The surface this binder covers is a patchwork of strands and loops on an mRNA interferase from Acidobacteriota, where leucines and prolines lie among charged side chains. The binder is an antibody Fv, with residues numbered sequentially along each chain. All structures and binding effects here are model predictions, and none is an experimental finding.

Target sequence: MSPLSLTRTFPHRGEICLVRLDKNRPALVISSNALNRHALDVCVVPLTSVEHRKFTLRVELPAGEGGLERRSWAKCDQVTTLEKALLRYPPLGRLSSATLARVESAIKTALELP

Starting binder: VH: QVQLQESGPGLVKPSETLSLTCTVSGFSLKNLNIHWVRQAPGKGLEWLGVISTTGYINYNTPFTSRLTISVDTSKNQFSLKLSSVTAADTAVYYCARDRYFAFDHWGQGTLVTVSS VL: EIVLTQSPDFQSVTPKEKVTITCRASQSVDFFLHWYQQKPDQSPKLLIKHATELVSGIPSRFSGSGSGTDFTLTINSLEAEDAATYYCQQSFPPQTTFGQGTKLEIK

Here is the predicted structure of the unmutated complex.
């Protein structure tokens, strides 16, 4: 049995990619993989390495999480739709399921979802 | 600590397939991007492609029809296959790790000669 | 494809002098420009990442500058051990390319 050769042309949910927003910034892909595969756009959560007051809508990402070089925060109140062509590959990495769940919970809070 | 080591045959006949492995130790495979780069004798560096353990693969355009890059995480190995080789494919072949797109660790390289 | 053109191709230099190597990109690569040193029979070694960031363990006589399309590697006080070939690399996705190289020799 030979190893599988994998080719992917779309970002996966939970991956961190460098994107051109206001600057070249890391962002977390949060849209479903059905959207990510078929649509021209994806939804991302911008990340920042600038520490702000700890509060519920910023989820801390330790250094090394998802391939990040430094401690960062997911800005869960700033979910942004952007063209897939703005994403840079390869991804920096992928969040753990536990960290992604924290981001999901913060997004639910920001959007007042159940 | 961090180590990458290329291995494979030193001699390959024209028209055959060049096969190499890159064995990785000393760091996690969880979020790893490995590039393949070659250097013909006396020439510059030529990027061949990248594979991510997250599933992303991309090839340099001239090689898309001949090049296959793969990973076997159970063996900590990345593989390169280049089909239909000619003398122009004679080179030292490197694997390298990227961090934020810079190649911060390189293997020692392995020379492959394409000759009858 | 983004083409990187280095200048000069070759330079014979005197120890303790300042050496400047340039790299020009055919289109903007933002800060995704990196510098490598390669000595004979050795693998490339990363010196500068992201245009200006000196890699840990690299002597402080090395520095990088520039952004967009015009980049410079500077060796402020050349030492004999710096005789090598130097490459720039752009990593502005989806592809990566290398410059053609600049060979430095000691007079």
């Amino acid at each position: 049995m030979s190893p599988l050769s994998l080719t992917r042309t779309f970002p996966h949910r939970g991956e961190i990619c460098l994107v051109r927003l206001d600057k070249n910034r890391p962002a977390l892909v949060i849209s479903s993989n059905a959207l990510n595969r078929h649509a021209l756009d994806v939804c991302v959560v911008p990340l920042t390495s600038v520490e702000h007051r700890k509060f519920t809508l910023r989820v801390e990402l330790p250094a090394g999480e998802g391939g990040l070089e430094r401690r960062s925060w997911a800005k869960c109140d700033q979910v942004t739709t952007l063209e897939k062509a703005l994403l840079r590959y390869p991804p920096l990495g992928r969040l753990s399921s536990a960290t992604l769940a924290r981001v999901e919970s913060a997004i639910k809070t920001a959007l007042e979802l159940p | 600590q961090v180590q990458l080591q290329e291995s494979g045959p030193g001699l390959v006949k024209p028209s055959e397939t060049l096969s190499l492995t890159c064995t990785v130790s000393g760091f996690s495979l969880k979020n790893l991007n490995i590039h393949w780069v070659r250097q013909a004798p006396g020439k510059g560096l030529e990027w061949l492609g990248v594979i991510s353990t997250t599933g992303y693969i991309n090839y340099n355009t001239p090689f898309t029809s001949r090049l296959t890059i793969s990973v076997d995480t159970s063996k900590n190995q990345f593989s390169l296959k280049l089909s239909s080789v000619t003398a122009a494919d004679t080179a030292v072949y490197y694997c390298a790790r990227d961090r934020y797109f810079a190649f911060d660790h390189w293997g020692q390289g392995t020379l492959v000669t394409v000759s009858s | 494809e983004i083409v990187l053109t280095q200048s000069p191709d070759f330079q014979s230099v005197t120890p303790k002098e300042k050496v400047t190597i340039t790299c020009r990109a055919s289109q903007s690569v933002d800060f995704f420009l990196h510098w490598y040193q390669q000595k004979p029979d050795q693998s490339p070694k990363l010196l500068i990442k992201h245009a200006t960031e000196l890699v840990s363990g690299i002597p402080s006589r090395f520095s990088g500058s520039g952004s967009g399309t015009d980049f410079t590697l500077t060796i402020n006080s050349l030492e004999a051990e710096d005789a090598a070939t130097y490459y720039c690399q752009q990593s502005f996705p989806p592809q990566t390319t290398f410059g053609q190289g600049t060979k430095l020799e000691i007079k």

At the start, the heavy-chain loops gather around target Tyr89 to Arg94, reaching toward target Arg8 and Glu69. The light chain meets target Leu18, Arg20, Asn24 and Arg88, among others. This design is our first running best.

## Round 1

Q: Should heavy-chain S52N/Y100R bind the target worse than the running best?

A: Yes, far worse in the prediction. In CDR-H3, Tyr100 rests against target Leu68, Glu69 and Leu92, while CDR-H2 Ser52 has no lasting partner. The variant cannot be placed reliably. Arginine may suit those leucines poorly, but either swap could be responsible.

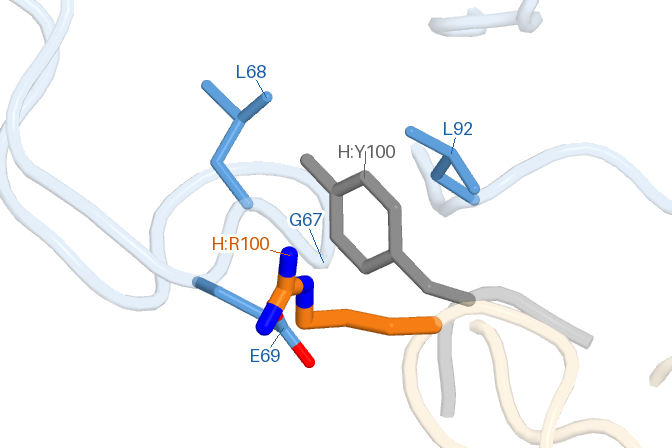
Heavy-chain Y100R is laid onto the earlier design's pose, with the old side chain gray, the new one orange, and target Gly67, Leu68, Glu69 and Leu92 blue. Throughout, dashed lines are the polar contacts of just the one model drawn; only those that persist from model to model count as bonds in the text.

## Round 2

Q: Is the effect of heavy-chain Y59Q on affinity positive, negative, or null?

A: Roughly null, as modelled. CDR-H2 Tyr59 only grazes target Ser5, and glutamine finds no regular partner, suggesting a peripheral position. Light-chain Asp30 also loses its salt bridge to target Arg20. We keep the starting design.

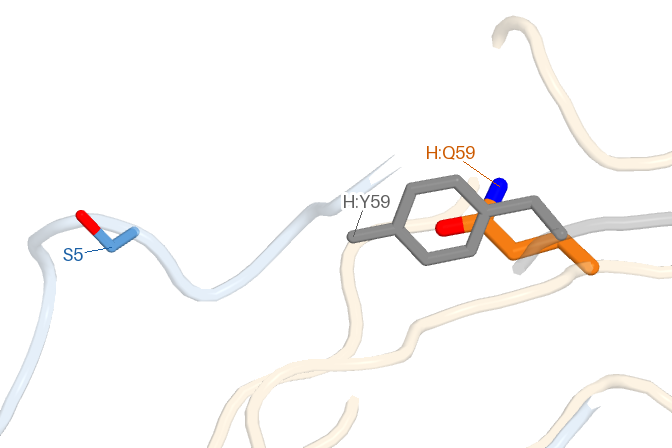
Heavy-chain Y59Q is shown beside target Ser5.

## Round 3

Q: Is complex formation favoured or disfavoured by heavy-chain N33R/S52G?

A: Strongly disfavoured, the model predicts. CDR-H1 Asn33 lies against target Pro90 and hydrogen-bonds to the backbone of target Pro91. A long arginine may not fit there, though the variant's position is uncertain and glycine could also loosen CDR-H2.

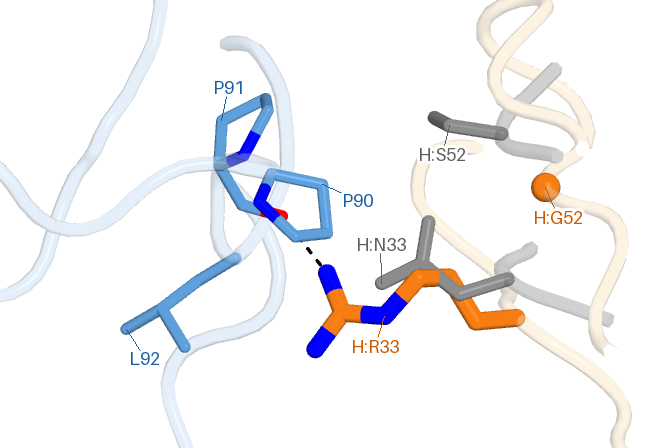
Heavy-chain N33R/S52G appears with target Pro90, Pro91 and Leu92.

## Round 4

Q: Would we expect heavy-chain Y100H to weaken binding?

A: Yes, a large loss is predicted. No dependable pose emerges, but this time the swap stands alone. Histidine's smaller, more polar ring probably cannot replace tyrosine against target Leu68 and Leu92.

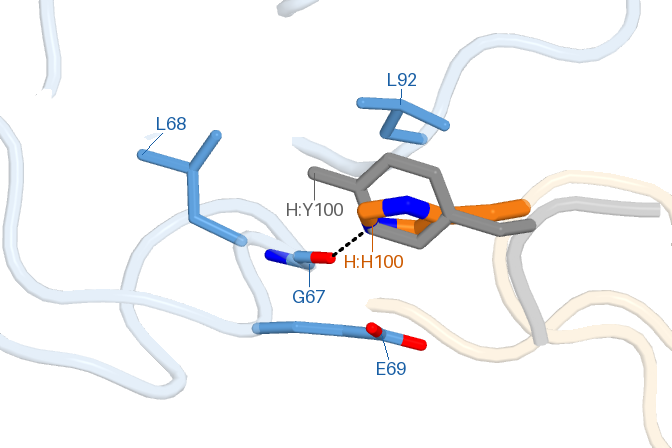
Heavy-chain Y100H is drawn with target Gly67, Leu68, Glu69 and Leu92.

## Round 5

Q: Does light-chain D30I/F32L raise affinity, lower it, or leave it alone?

A: It lowers predicted affinity sharply. In CDR-L1, Asp30 forms a salt bridge with target Arg20 and a hydrogen bond with target Asn24, while Phe32 covers target Leu18 and Asn24. The new arrangement is unresolved, and losing either the charge or the ring could matter.

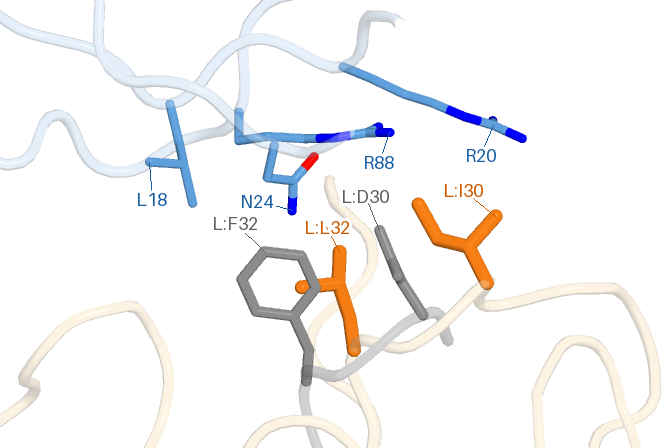
Light-chain D30I/F32L appears with target Leu18, Arg20, Asn24 and Arg88.

## Round 6

Q: Does heavy-chain N33M with light-chain D30T favour or disfavour the complex?

A: It strongly disfavours the computed complex, leaving no trustworthy pose. Methionine cannot reproduce the hydrogen bond from heavy-chain Asn33 to target Pro91, and threonine has no charge to offer target Arg20. We cannot separate the two effects.

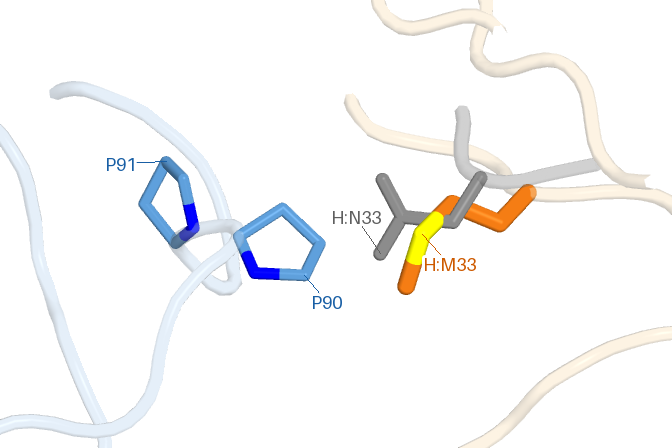
Heavy-chain N33M is shown with target Pro90 and Pro91.

## Round 7

Q: Should light-chain P93G bind worse than the running best?

A: No, it is predicted to bind better, and it becomes the running best. CDR-L3 Pro93 leans on target Arg88 and Tyr89, and glycine gives up that contact. However, light-chain Phe92 gains a backbone hydrogen bond to target Arg88, and heavy-chain Thr54 trades a hydrogen bond to target Arg8 for contact with target Gly93.

A more flexible loop may settle more comfortably. Since the salt bridges to target Arg20 and Glu69 disappear, the contacts explain the gain only partly.

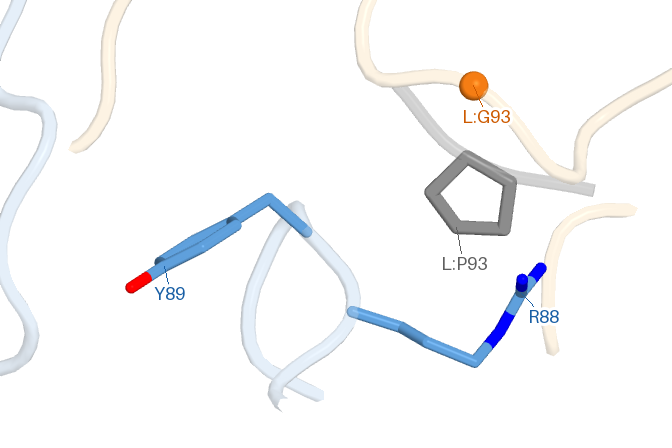
Light-chain P93G is drawn beside target Arg88 and Tyr89.

## Round 8

Q: Is the effect of heavy-chain N31Q with light-chain S91Y positive, negative, or null?

A: Negative for predicted affinity. In CDR-H1, glutamine keeps Asn31's hydrogen bond to the backbone of target Arg94 but loses its fit against target Gly66, Gly67 and Gly93. Light-chain Tyr91, unlike serine, touches target Pro90 and makes a backbone hydrogen bond to target Arg88. Those additions apparently cannot offset the losses, which include heavy-chain Thr54's backbone bond to target Arg94.

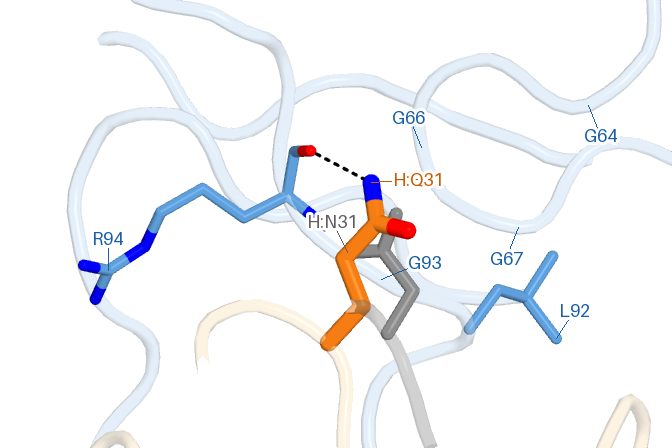
Heavy-chain N31Q appears with target Gly66, Gly67, Gly93 and Arg94.

## Round 9

Q: Is complex formation favoured or disfavoured by heavy-chain I57P with light-chain D30T?

A: Heavily disfavoured in the model, with no clear placement. CDR-H2 Ile57 only brushes target Leu6, Thr7 and Arg8, but proline could distort the binder's backbone. Replacing light-chain Asp30 could equally disturb its hydrogen bond to target Asn24.

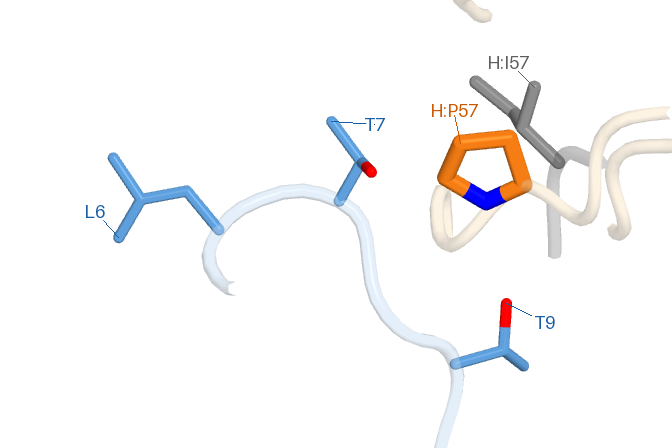
Heavy-chain I57P is shown with target Leu6, Thr7 and Thr9.

## Round 10

Q: Should heavy-chain R99L bind less well than the running best?

A: Yes, weaker binding is expected. CDR-H3 Arg99 has no persistent target contact, whereas leucine touches target Glu69. Heavy-chain Tyr100 regains target Leu68 and light-chain Lys49 regains its salt bridge to target Glu69, while heavy-chain Thr54 loses its backbone bond to target Arg94. These contacts do not readily explain the decline.

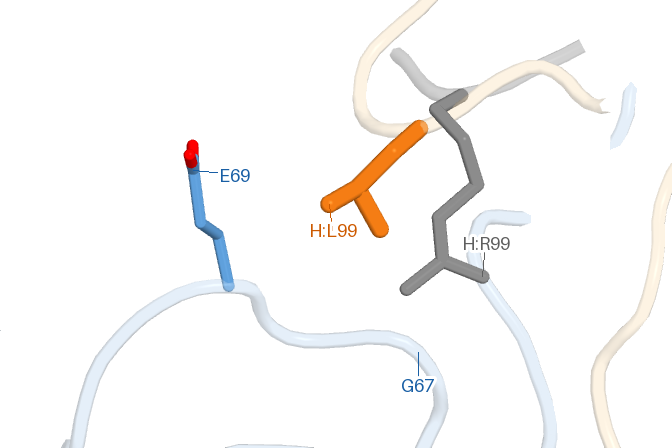
Heavy-chain R99L is drawn with target Gly67 and Glu69.

## Round 11

Q: Does heavy-chain Y56E move affinity up, down, or not at all?

A: Far down, by prediction. CDR-H2 Tyr56 spreads across target Tyr89, Pro90 and Pro91, and the variant has no reliable pose. Aromatic rings pair well with proline, so a charged glutamate is probably a poor substitute.

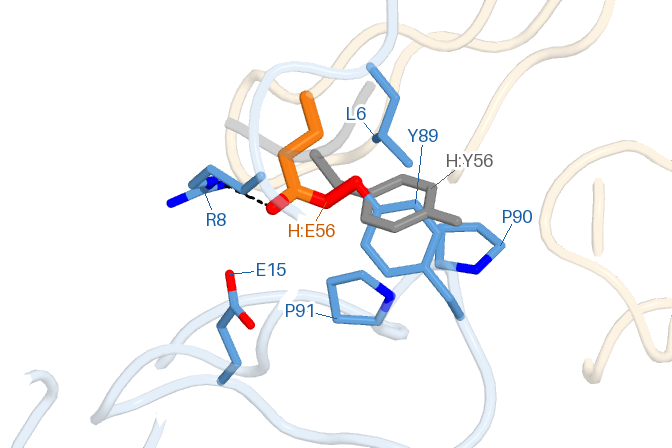
Heavy-chain Y56E appears with target Arg8, Glu15, Tyr89, Pro90 and Pro91.

## Round 12

Q: Does heavy-chain Y100A with light-chain F31S favour or disfavour the complex?

A: It greatly disfavours the modelled complex. Heavy-chain Tyr100 presses on target Leu18, Glu69 and Leu92, whereas alanine scarcely reaches the latter two. The light-chain swap removes only a glancing touch on target Asn24, making the missing tyrosine the likelier cause.

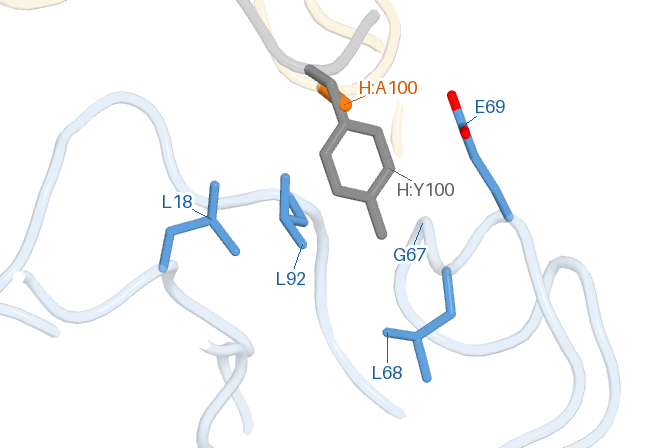
Heavy-chain Y100A is shown with target Leu18, Leu68, Glu69 and Leu92.

## Round 13

Q: Would heavy-chain N33T/Y100T be expected to bind worse?

A: Yes, predicted binding is much worse, and the pose is undetermined. Threonine may be too short to replace heavy-chain Asn33 at the backbone of target Pro91, and too small to replace heavy-chain Tyr100 against the target's leucines.

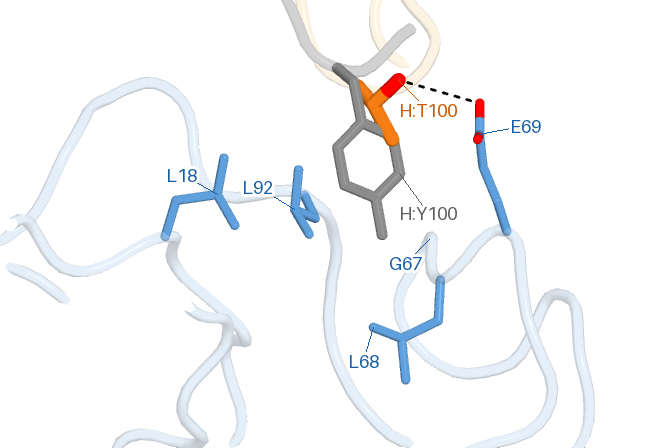
Heavy-chain Y100T is drawn with target Leu18, Leu68, Glu69 and Leu92.

## Round 14

Q: Is the effect of heavy-chain I57L/F101Q on affinity positive, negative, or null?

A: Positive in the prediction, so both swaps join the running best. CDR-H3 Phe101 lies against target Leu18, Arg88, Tyr89 and Pro90. Glutamine leaves that leucine but hydrogen-bonds to the backbone of the other residues, which a phenyl ring cannot do. Heavy-chain Leu57 turns a faint touch into packing against target Leu6 and a backbone-to-backbone hydrogen bond with target Arg8.

Elsewhere, heavy-chain His35 and Arg99 reach target Pro90 and Glu69, respectively. Backbone pairing plausibly helps, though neither swap can take sole credit.

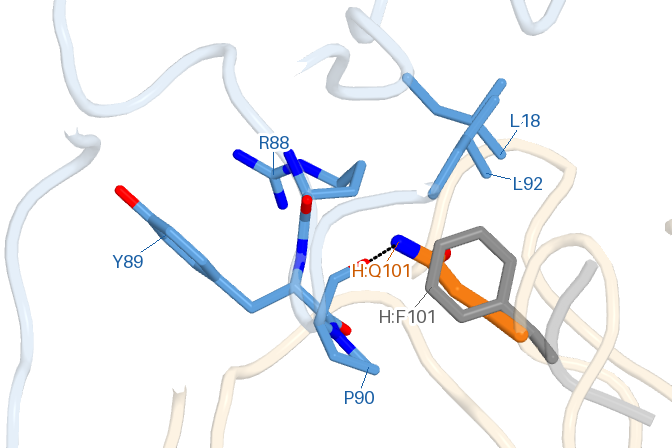
Heavy-chain F101Q appears with target Leu18, Arg88, Tyr89 and Pro90.

## Round 15

Q: Is complex formation favoured or disfavoured by heavy-chain Y100L with light-chain F32Y?

A: Strongly disfavoured, as computed. Heavy-chain Leu100 still touches target Glu69 and Leu92, but loses target Leu18 and the hydrogen bond to that glutamate's backbone. Light-chain Tyr32 hydrogen-bonds to target Asn24 while leaving target Leu18 and Arg20. Heavy-chain Gln101 also loses part of its hold on the target backbone, suggesting that the disturbance spreads.

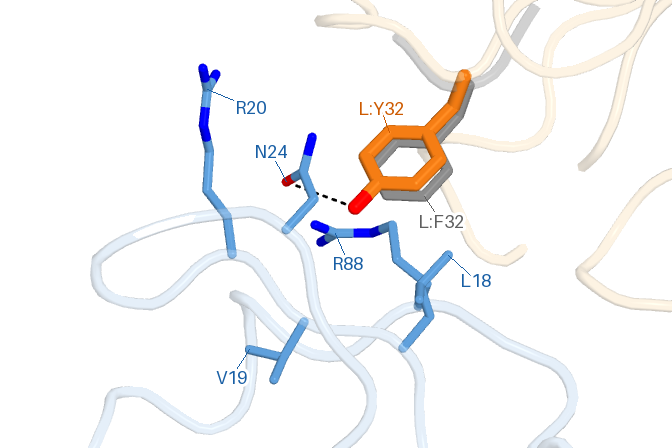
Light-chain F32Y is shown with target Leu18, Arg20, Asn24 and Arg88.

## Round 16

Q: Should light-chain F32Y/F92L bind worse than the running best?

A: No, predicted binding is about the same, and the running best stands. Light-chain Tyr32 again exchanges contact with target Leu18 for a hydrogen bond to target Asn24. Light-chain Leu92 stops packing against target Arg88 but keeps its backbone bond there, which needs no ring. With F32Y tolerated here, heavy-chain Y100L looks the likelier cause of the previous loss.

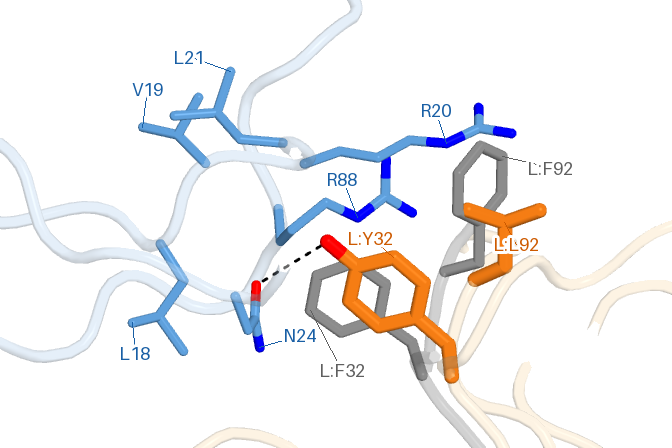
Light-chain F32Y/F92L is drawn with target Leu18, Arg20, Asn24 and Arg88.

## Round 17

Q: Does heavy-chain Y56R raise affinity, lower it, or leave it unchanged?

A: It lowers modelled affinity greatly. Arginine forms a salt bridge with target Glu15 and hydrogen-bonds to target His12 and the backbone of target Phe10. It retains target Tyr89 but abandons target Arg8, Pro90 and Pro91, and heavy-chain Gln101 loses contacts too. Together with Y56E, this suggests that charge cannot replace a ring over the prolines.

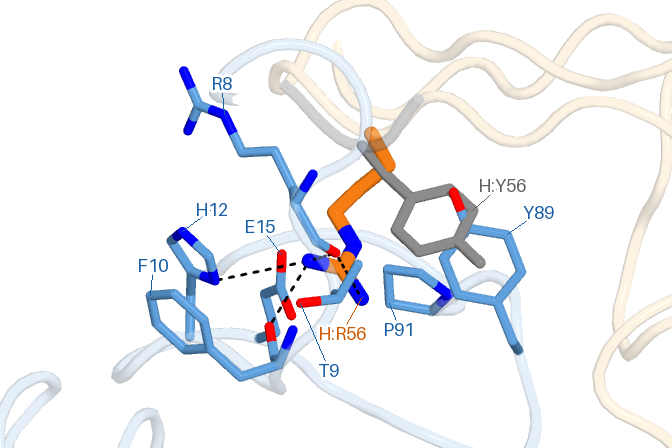
Heavy-chain Y56R appears with target Phe10, His12, Glu15, Tyr89 and Pro91.

## Round 18

Q: Does heavy-chain Q101H with light-chain F31S favour or disfavour the complex?

A: It favours the predicted complex, and both swaps are kept. Heavy-chain His101 lies against target Leu18, Arg88, Tyr89 and Pro90, retaining only the proline as a backbone hydrogen-bond partner. It seems to combine phenylalanine's flat shape with some of glutamine's polarity.

Light-chain Ser31 hydrogen-bonds to target Asn24, where phenylalanine makes no lasting contact, so either swap may contribute. Heavy-chain Asn58 and Thr64 also reach target Thr7 and Leu4, respectively.

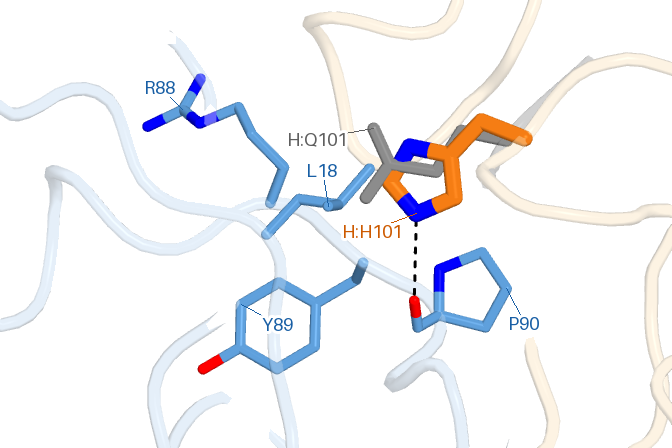
Heavy-chain Q101H is shown with target Leu18, Arg88, Tyr89 and Pro90.

## What the target wants

The best design overall carries heavy-chain I57L/F101H and light-chain F31S/P93G, and it is predicted to bind far better than the start.

Final binder: VH: QVQLQESGPGLVKPSETLSLTCTVSGFSLKNLNIHWVRQAPGKGLEWLGVISTTGYLNYNTPFTSRLTISVDTSKNQFSLKLSSVTAADTAVYYCARDRYHAFDHWGQGTLVTVSS VL: EIVLTQSPDFQSVTPKEKVTITCRASQSVDSFLHWYQQKPDQSPKLLIKHATELVSGIPSRFSGSGSGTDFTLTINSLEAEDAATYYCQQSFGPQTTFGQGTKLEIK

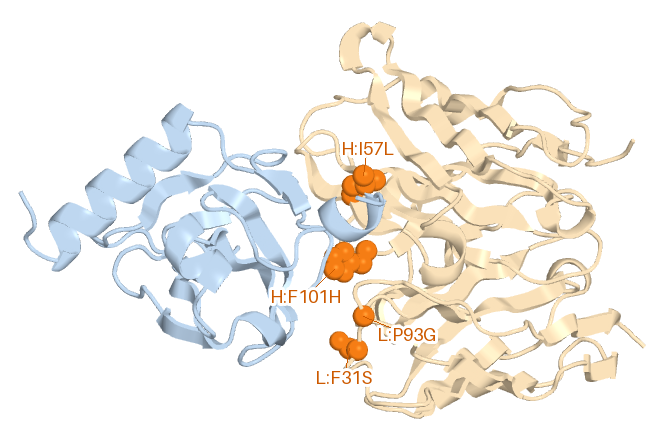
The whole final complex shows the target in pale blue, the binder in pale orange, and side chains that differ from the start as orange spheres.

The predictions favour tyrosines at heavy-chain positions 56 and 100, the first over target Tyr89, Pro90 and Pro91, the second among target Leu18, Leu68, Glu69 and Leu92. Every variant replacing either fares far worse, including those with a single swap.

They also favour compact polar groups that bond to the target's backbone: heavy-chain Asn31 at target Arg94, heavy-chain Asn33 at target Pro91, and heavy-chain His101 at target Pro90. In the light chain, the preferred set is Asp30 facing target Arg20, Ser31 facing target Asn24, and an aromatic ring at position 32. These preferences, like leucine at heavy-chain 57, rest on paired swaps and are less certain. Glycine at light-chain 93 helps on its own, perhaps through flexibility.

The models argue against smaller or charged replacements for the two tyrosines, against leucine at heavy-chain 99 and, more tentatively, against replacing heavy-chain Asn33 or light-chain Asp30. They favour keeping the aromatic cover over the target's prolines and leucines, then fitting hydrogen bonds around it.